# Fitting an antibody Fv to a Pantoea LprI family protein

How do you grip a mostly helical surface where acids, bases and amides sit among greasy side chains? A binder has to cover the nonpolar parts while compensating polar groups for the water they lose. The target here is a lysozyme inhibitor LprI family protein from Pantoea, possibly just one domain of it. All structures and binding effects below come from computation, not experiment.

Target sequence: MYGSQKKLGEQYAGIVVDTQRNWLKFRDGQCHLEAFAAKEGSNPYDFTTNLCIYRMDTERTAVLKLLPY

Starting Fv: VH: EVQLQQSGPELVKPGASVKMSCKASGYTFTSYYMHWVKQKPGQGLEWIGYIDPENGDTKYNEKFKGKATLTSDKSSSTAYMELSSLASEDSAVYYCAREDNDKFFQYWGQGTLVTVSA VL: NIMMTQSPSSLAVSAGEKVTMSCKSSQSLLDNDFLVYLLAWYQQKPGQSPKLLIYWADFQHSGVPDRFTGSGSGTDFTLTISSVQAEDLAVYYCHQYLRGHTFGGGTKLEIK

Predicted structure:
């Protein structure tokens, strides 16, 4: 667990939460775009969506480790 | 459209076993964990466990080890739960629920009522 | 194991009133790596299966009326209904999915 939200105060914690909220909307939009050519519910759609989410979450987690705490 | 269709109600005697089903449609069955949840009449929700339909791996709430057995069949996109050694405390509605990519339960079956009567 | 405690166990309000209900966990629900709270809220109307309302503590699920909002952090979470309607008669459950799965005991909402 990052204790970063408590260490840097309540204002910082609020910004992190808001930032992740906005990023998650972006992630979902991006992964919808990547899977757009496939029919929803099909195997290609689900595979593309899951790979996109896995890639983006992995990259995002690495970026989040760069945050001060 | 994602749907989880559960098997019908069961009336069973103490000591017997029952096996219920949850047929999935509208998505890739093997890409998402299937969870099972118990609800006794007029009471809250209790997590039983999950199965990974891709490889058959399961995880159980410790309370339900030995009571519940989770299986699935890729070819029919159906998950199953068997309850053994039934007793009155096993009388409940049992739900299947699909884990979303982000681990919460967006899709739920309609529930299977199990009534254990002496 | 993460324990979940909801309060109140039941309440009755008039249509149009604001309702808040509480969910408390025995430990923080923050995902250490992703920095989101792994808490959901479900509505269960009489005779129906649970329906997802809120995930990640404050994300409103698609199609859920705007009057339903989630808030909170750490171990203390709140579901708010800004103007209760007759169809909101239900039991509301919180759900932690950080480690295993645990549901709160539920808050029953009745409309006077």
């Amino acid at each position: 667990m990052y204790g970063s939200q408590k260490k840097l105060g309540e204002q910082y914690a609020g910004i992190v939460v808001d930032t992740q909220r906005n990023w998650l909307k972006f992630r979902d939009g991006q992964c919808h775009l990547e899977a757009f050519a496939a029919k929803e519910g099909s195997n290609p759609y689900d595979f593309t969506t899951n790979l996109c989410i896995y890639r983006m979450d992995t990259e995002r987690t690495a970026v989040l480790k760069l945050l001060p705490y | 459209e994602v749907q989880l269709q559960q098997s019908g109600p069961e009336l069973v005697k103490p000591g017997a076993s029952v096996k219920m089903s949850c047929k999935a449609s509208g998505y890739t069955f093997t890409s998402y964990y299937m969870h099972w949840v118990k609800q006794k009449p007029g009471q809250g929700l209790e997590w039983i466990g999950y199965i990974d339909p891709e490889n058959g791996d399961t995880k159980y709430n410790e309370k339900f080890k030995g009571k519940a057995t989770l299986t699935s069949d890729k070819s029919s996109s159906t998950a199953y739960m068997e309850l053994s050694s039934l007793a009155s405390e096993d009388s409940a509605v049992y739900y299947c629920a699909r884990e979303d990519n982000d681990k919460f339960f967006q899709y739920w079956g309609q529930g299977t009522l199990v009534t254990v009567s002496a | 194991n993460i324990m979940m405690t909801q309060s109140p166990s039941s309440l009755a309000v008039s249509a149009g009133e604001k309702v808040t209900m509480s969910c408390k966990s025995s430990q923080s629900l923050l995902d250490n790596d992703f920095l989101v709270y792994l808490l959901a809220w479900y509505q269960q109307k009489p005779g129906q299966s649970p329906k997802l309302l809120i995930y990640w503590a404050d994300f409103q699920h698609s199609g859920v009326p705007d009057r339903f909002t989630g808030s909170g952090s750490g171990t203390d979470f709140t579901l708010t209904i800004s103007s209760v309607q007759a169809e909101d008669l239900a039991v509301y459950y919180c759900h932690q999915y950080l480690r295993g799965h645990t549901f709160g005991g539920g808050t029953k909402l009745e409309i006077k």

Numbering is sequential along each chain, not by an antibody scheme. Initially, the heavy chain meets the target's S42, N43, D46, N50, I53 and R27, while the light chain covers a stretch including V16, R21, W23, L24 and L64. Each candidate is compared with the parent, the best design so far.

## Light N32->Q and light D58->Y

This pair comes out far behind in the prediction. In the parent, light N32 only grazes the target's M1 and Y2, while light D58 in CDR-L2 forms a salt bridge and a backbone hydrogen bond with target R21. Tyrosine cannot supply that charge, but the candidate has no reliably modelled placement, so the explanation is tentative.

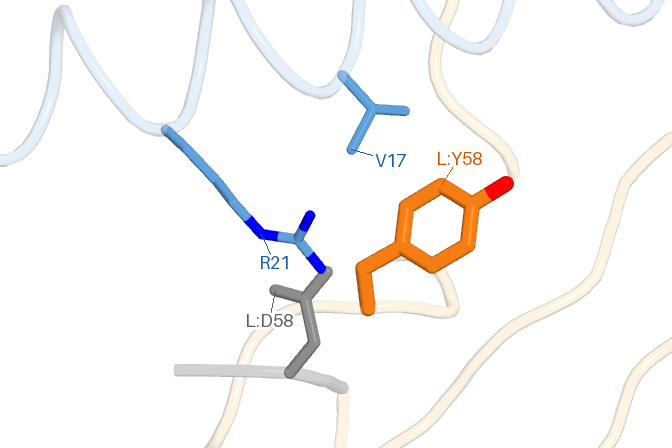
Light D58->Y near target V17 and R21, with the old side chain gray, the new one orange and target residues blue. These views use one predicted model apiece and draw its polar contacts as dashes; a bond that most other predictions lack is treated as absent in the text.

## Heavy E54->G and heavy N101->S

Together these substitutions are predicted to boost binding, and both carry forward. Heavy position 54 has no steady target contact either way. In CDR-H3, serine keeps the asparagine's hydrogen bond to target N50 but gives up contact with I53.

Heavy Y32 now engages target D46 and N50, while light D58 loses its backbone bond to R21. The smaller serine may let the heavy loops settle closer, though neither substitution is tested alone.

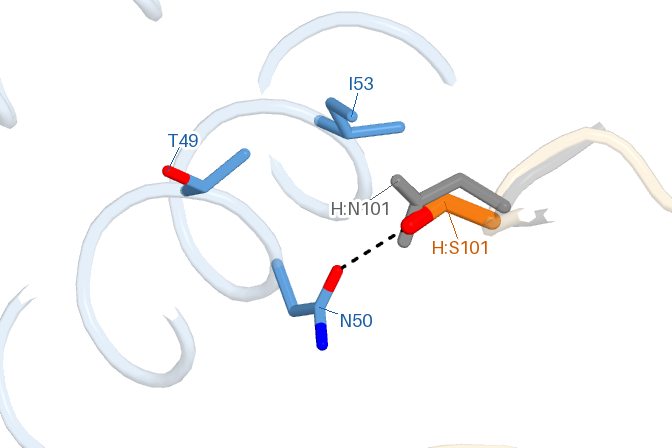
Heavy N101->S beside target T49, N50 and I53.

## Heavy G26->N and light L30->D

The candidate falls behind in the prediction. Heavy position 26 still just brushes target G41, light position 30 still rests against target Y2, and light L35 even gains a backbone hydrogen bond to Y2. These contacts do not explain the decline.

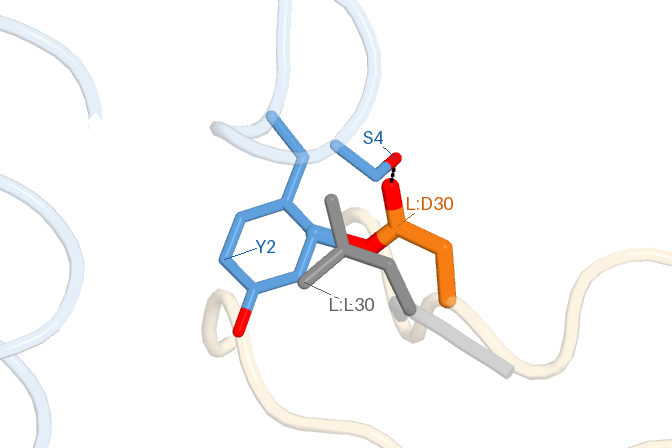
Light L30->D beside target Y2 and S4.

## Light D33->F

This substitution is predicted to diminish binding sharply. The parent's aspartate in CDR-L1 lies at the fringe of target T61 and L64, and with phenylalanine the complex cannot be modelled with confidence. The ring may crowd the site or disturb the loop.

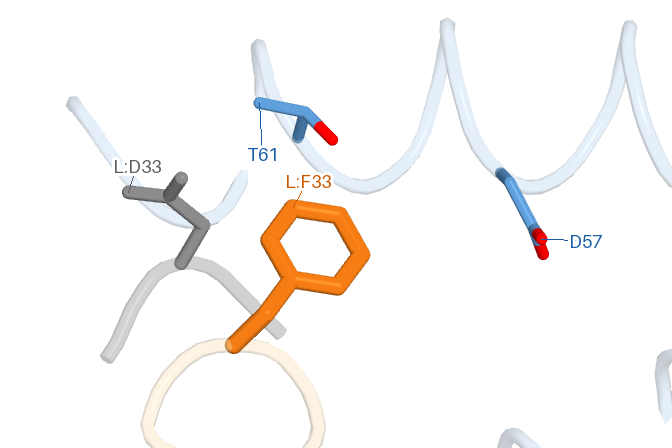
Light D33->F near target D57 and T61.

## Light F34->L

Leucine comes out ahead in the prediction and joins the parent. It keeps the backbone hydrogen bond to target Q20 and the packing against W23, D57 and R60. Contact with target L24 goes, but neighboring light D33 now leans on T61. A smaller hydrophobe probably seats CDR-L1 more comfortably between the helices.

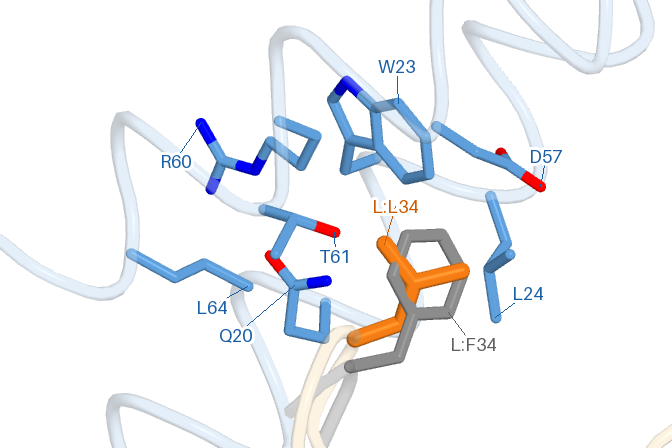
Light F34->L among target Q20, W23, L24, D57 and R60.

## Heavy T28->I and heavy S101->E

Expected binding is greatly diminished. Heavy T28 in CDR-H1 hydrogen bonds to target N43 and D46, whereas isoleucine, with no hydroxyl, merely lies against N43. Glutamate at heavy 101 reaches target I53 but loses the bond to N50. Either polar loss could matter.

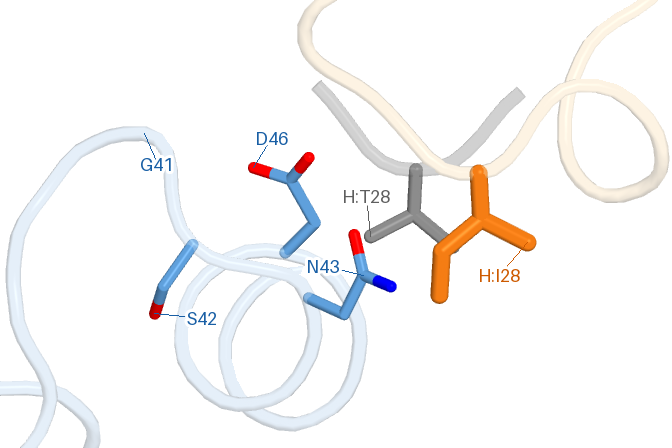
Heavy T28->I near target S42, N43 and D46.

## Heavy T28->N and heavy Y32->R

The prediction puts this pair far behind. Asparagine keeps much of the threonine's network but loses the side-chain hydrogen bond to target D46. Arginine drops the tyrosine's D46 contacts and bonds to target N50, which heavy S101 releases. Despite its charge, it forms no salt bridge with D46, and a looser hold on that residue is a plausible cost.

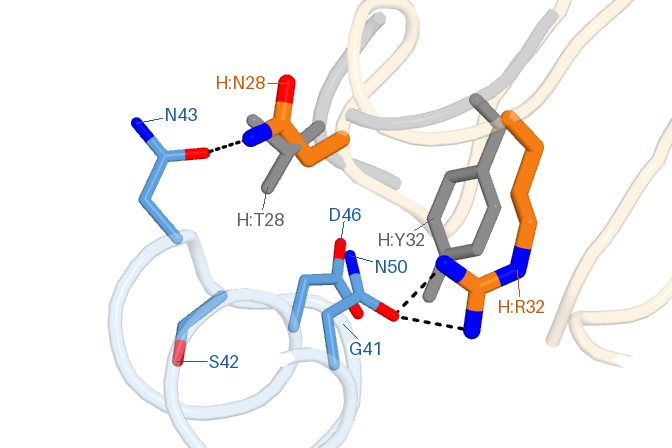
Heavy T28->N and heavy Y32->R near target N43, D46 and N50.

## Heavy Y32->F and light V36->I

This candidate moves ahead in the prediction and becomes the parent. Phenylalanine stays against target D46, giving up the tyrosine's hydrogen bond to it and the contact with N50. The backbone of heavy S31 now bonds to N50.

Light position 36 touches target L24 before and after, perhaps more snugly as isoleucine. The tyrosine hydroxyl appears dispensable, but the credit belongs to the pair.

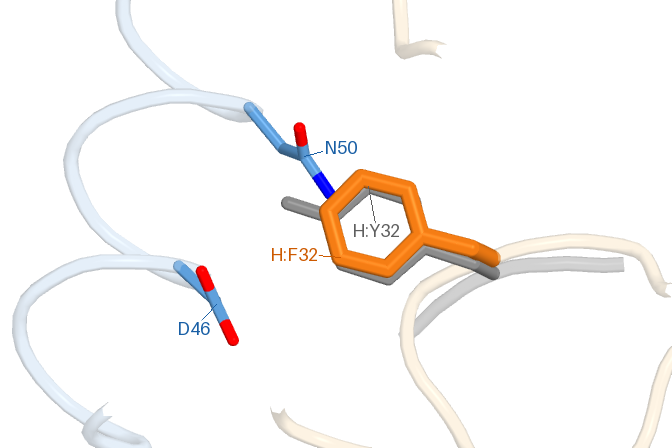
Heavy Y32->F beside target D46 and N50.

## Light L35->F and light D58->P

These substitutions are predicted to diminish binding severely. Phenylalanine retains the leucine's contacts with target V16 and L64, and light Y37 picks up V17. Proline touches target R21 but loses both the salt bridge and the backbone hydrogen bond, the likelier source of trouble.

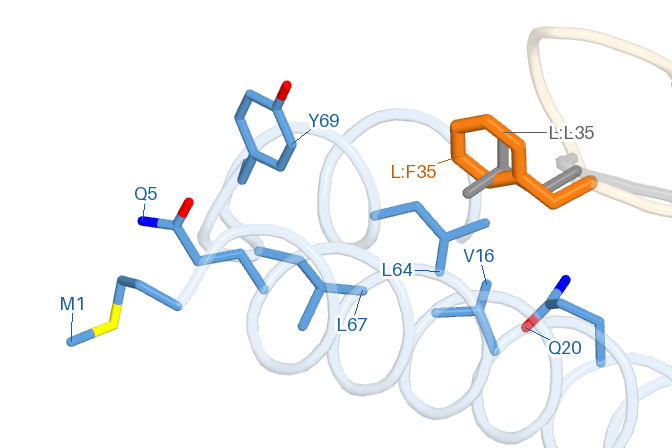
Light L35->F near target V16, Q20 and L64.

## Light Y37->L and light F59->Y

Here the candidate comes out behind in the prediction. Neither residue at light 37 holds a steady target contact. Light F59 lies across target R21 and L24, but tyrosine shifts to K25, and light D58 loses its backbone bond to R21. The added hydroxyl may pull the ring off a useful nonpolar seat.

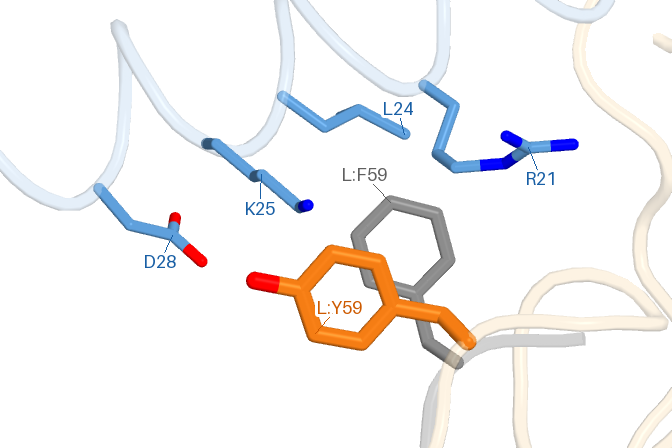
Light F59->Y near target R21, L24 and K25.

## Heavy D102->N and light L35->I

The pair trails the parent by a wide margin in the prediction. Heavy D102 forms a salt bridge with target R27 while sitting near the acidic D28 and D57. Asparagine removes that repulsion but reduces the bridge to a hydrogen bond.

Isoleucine at light 35, branched closer to the backbone, keeps target V16 and loses L64. Light D58's backbone bond to R21 also goes, so there are several possible causes.

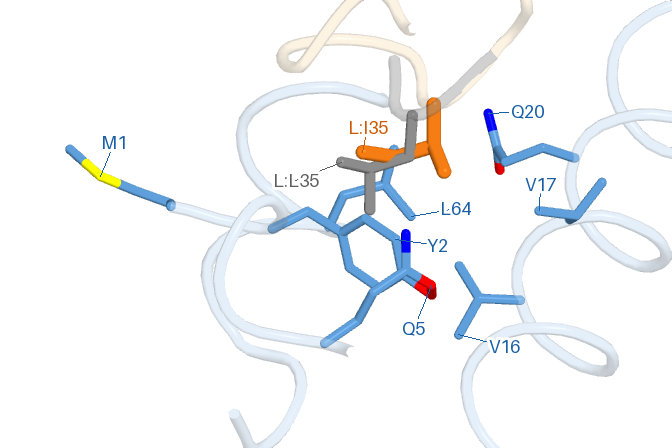
Light L35->I near target V16, Q20 and L64.

## Heavy T28->N and heavy F32->K

Predicted binding is much diminished. Asparagine remains against target N43 and D46, but of the threonine's hydrogen bonds to S42, N43 and D46, only the one from its own backbone to D46 survives. Lysine, like arginine earlier, bonds to target N50 instead of covering D46. Light D58 loses its backbone bond to R21 too.

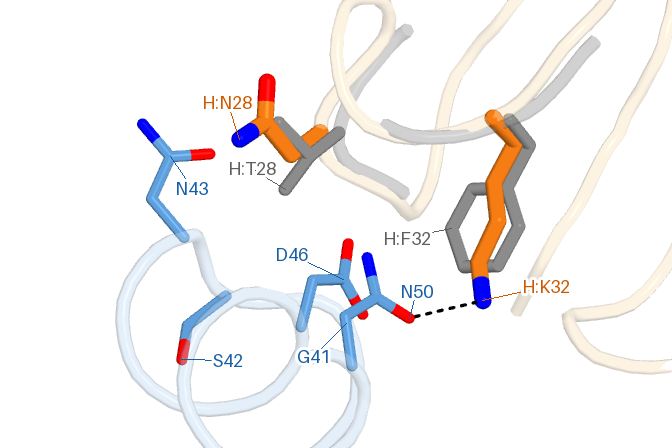
Heavy T28->N and heavy F32->K near target S42, N43, D46 and N50.

## Light D58->Q

This single substitution lands far behind in the prediction. Glutamine keeps the backbone hydrogen bond to target R21 but cannot form the salt bridge, and light Y55 replaces light I36 against target L24. With nothing else substituted, this is the clearest sign that the aspartate matters, probably through its charge, which tyrosine and proline also lack.

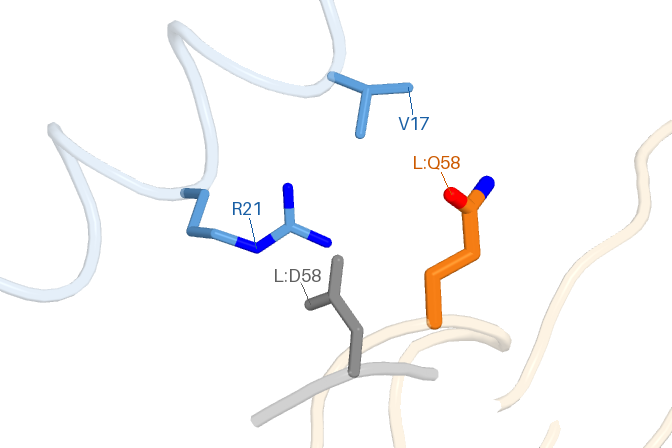
Light D58->Q beside target V17 and R21.

## Heavy Y27->S and heavy T28->L

A large drop in binding is predicted. Heavy position 27 stays marginal to the interface. Leucine at heavy 28 touches only target N43 and loses the threonine's hydrogen bonds, while heavy S31 lets go of N50. As with isoleucine, a hydrophobe seems ill suited to this polar corner, though removing the tyrosine could also unsettle the loop.

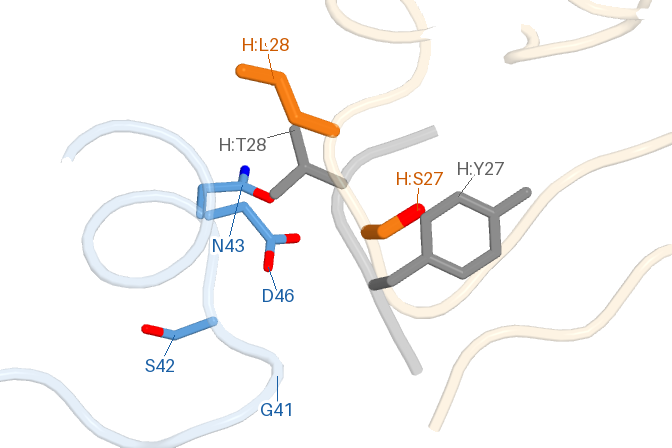
Heavy T28->L and heavy Y27->S near target G41, S42, N43 and D46.

## Heavy S101->M and light L34->W

The candidate comes out well behind in the prediction, by a large margin. Methionine lacks the hydroxyl that bonds to target N50, and tryptophan is far bulkier than the leucine lying against target W23, D57 and R60. Crowding would fit leucine's advantage over phenylalanine, but no dependable binding geometry emerges to support it.

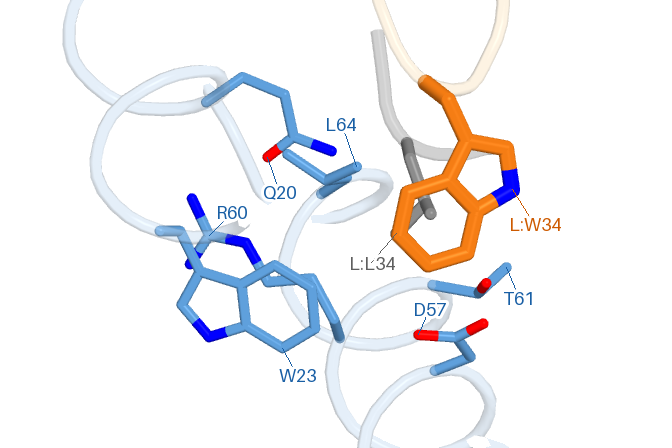
Light L34->W among target Q20, W23, D57 and R60.

## Heavy D102->K

Reversing the charge is predicted to diminish binding. Lysine swaps the salt bridge with target R27 for one with D28, and heavy S101 loses its bond to N50. Taken with the asparagine candidate, this suggests that pairing with R27 is worth tolerating the nearby acids.

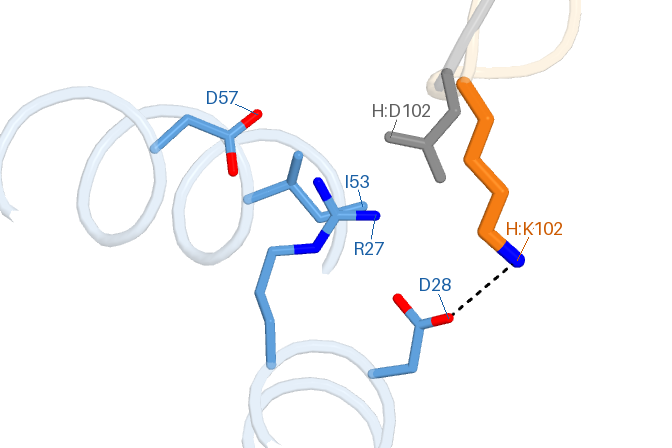
Heavy D102->K near target R27, D28 and D57.

## Heavy Y27->R

Arginine ends up behind in the prediction. The tyrosine hardly reaches target G41 and D46, while arginine makes a salt bridge with D46, and light D58 loses its backbone bond to R21. The new bridge evidently does not pay its way, perhaps because the ring supports CDR-H1, which would also fit the serine candidate.

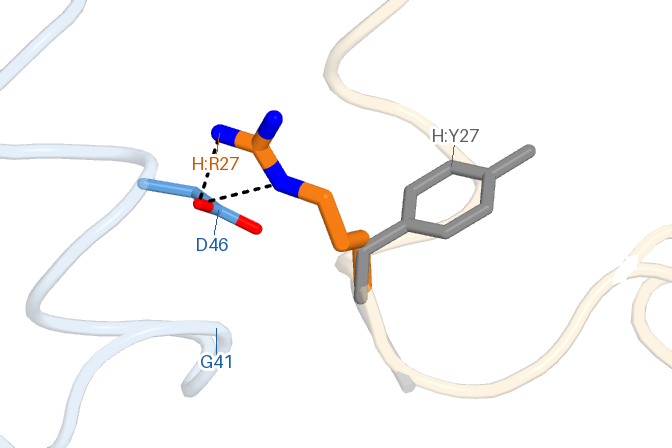
Heavy Y27->R near target G41 and D46.

## The resulting design

The best design carries heavy Y32->F, E54->G and N101->S with light F34->L and V36->I. It comes out far ahead of the start in the prediction, with a moderately confident modelled interface.

Final Fv: VH: EVQLQQSGPELVKPGASVKMSCKASGYTFTSFYMHWVKQKPGQGLEWIGYIDPGNGDTKYNEKFKGKATLTSDKSSSTAYMELSSLASEDSAVYYCAREDSDKFFQYWGQGTLVTVSA VL: NIMMTQSPSSLAVSAGEKVTMSCKSSQSLLDNDLLIYLLAWYQQKPGQSPKLLIYWADFQHSGVPDRFTGSGSGTDFTLTISSVQAEDLAVYYCHQYLRGHTFGGGTKLEIK

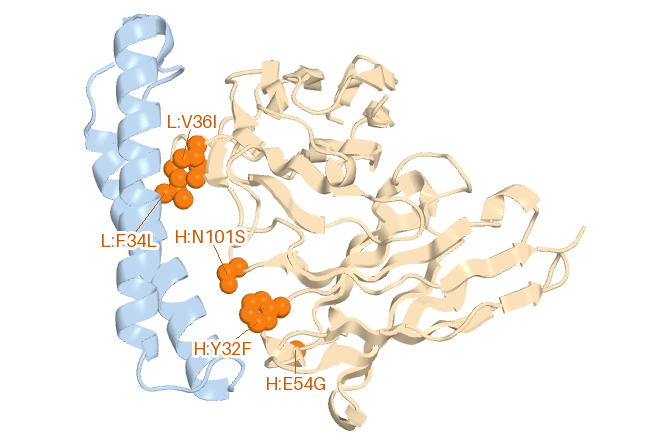
The whole final complex, with the target pale blue, the binder pale orange and side chains that differ from the start as orange spheres.

## What this target wants

On the light chain, the predictions favor an aspartate at 58 facing target R21, with compact hydrophobes nearby: light L34 against target W23, and light L35 spanning V16 and L64. Light I36, W56 and F59 cover target L24. The preference is best isolated at light 34 and 58.

On the heavy chain, they favor D102 paired with target R27, a small hydrogen-bonding residue at 101 for N50, threonine at 28 for S42, N43 and D46, and an aromatic ring at 32 over D46. Evidence at heavy 28, 32 and 101 comes only from paired substitutions.

The predictions argue against large rings at light 33 and 34, hydrophobes at heavy 28, long side chains at heavy 101, and giving up either salt bridge. Positive charges at heavy 27, 32 or 102 look tempting beside the target's acids, but every candidate carrying one is predicted to diminish binding.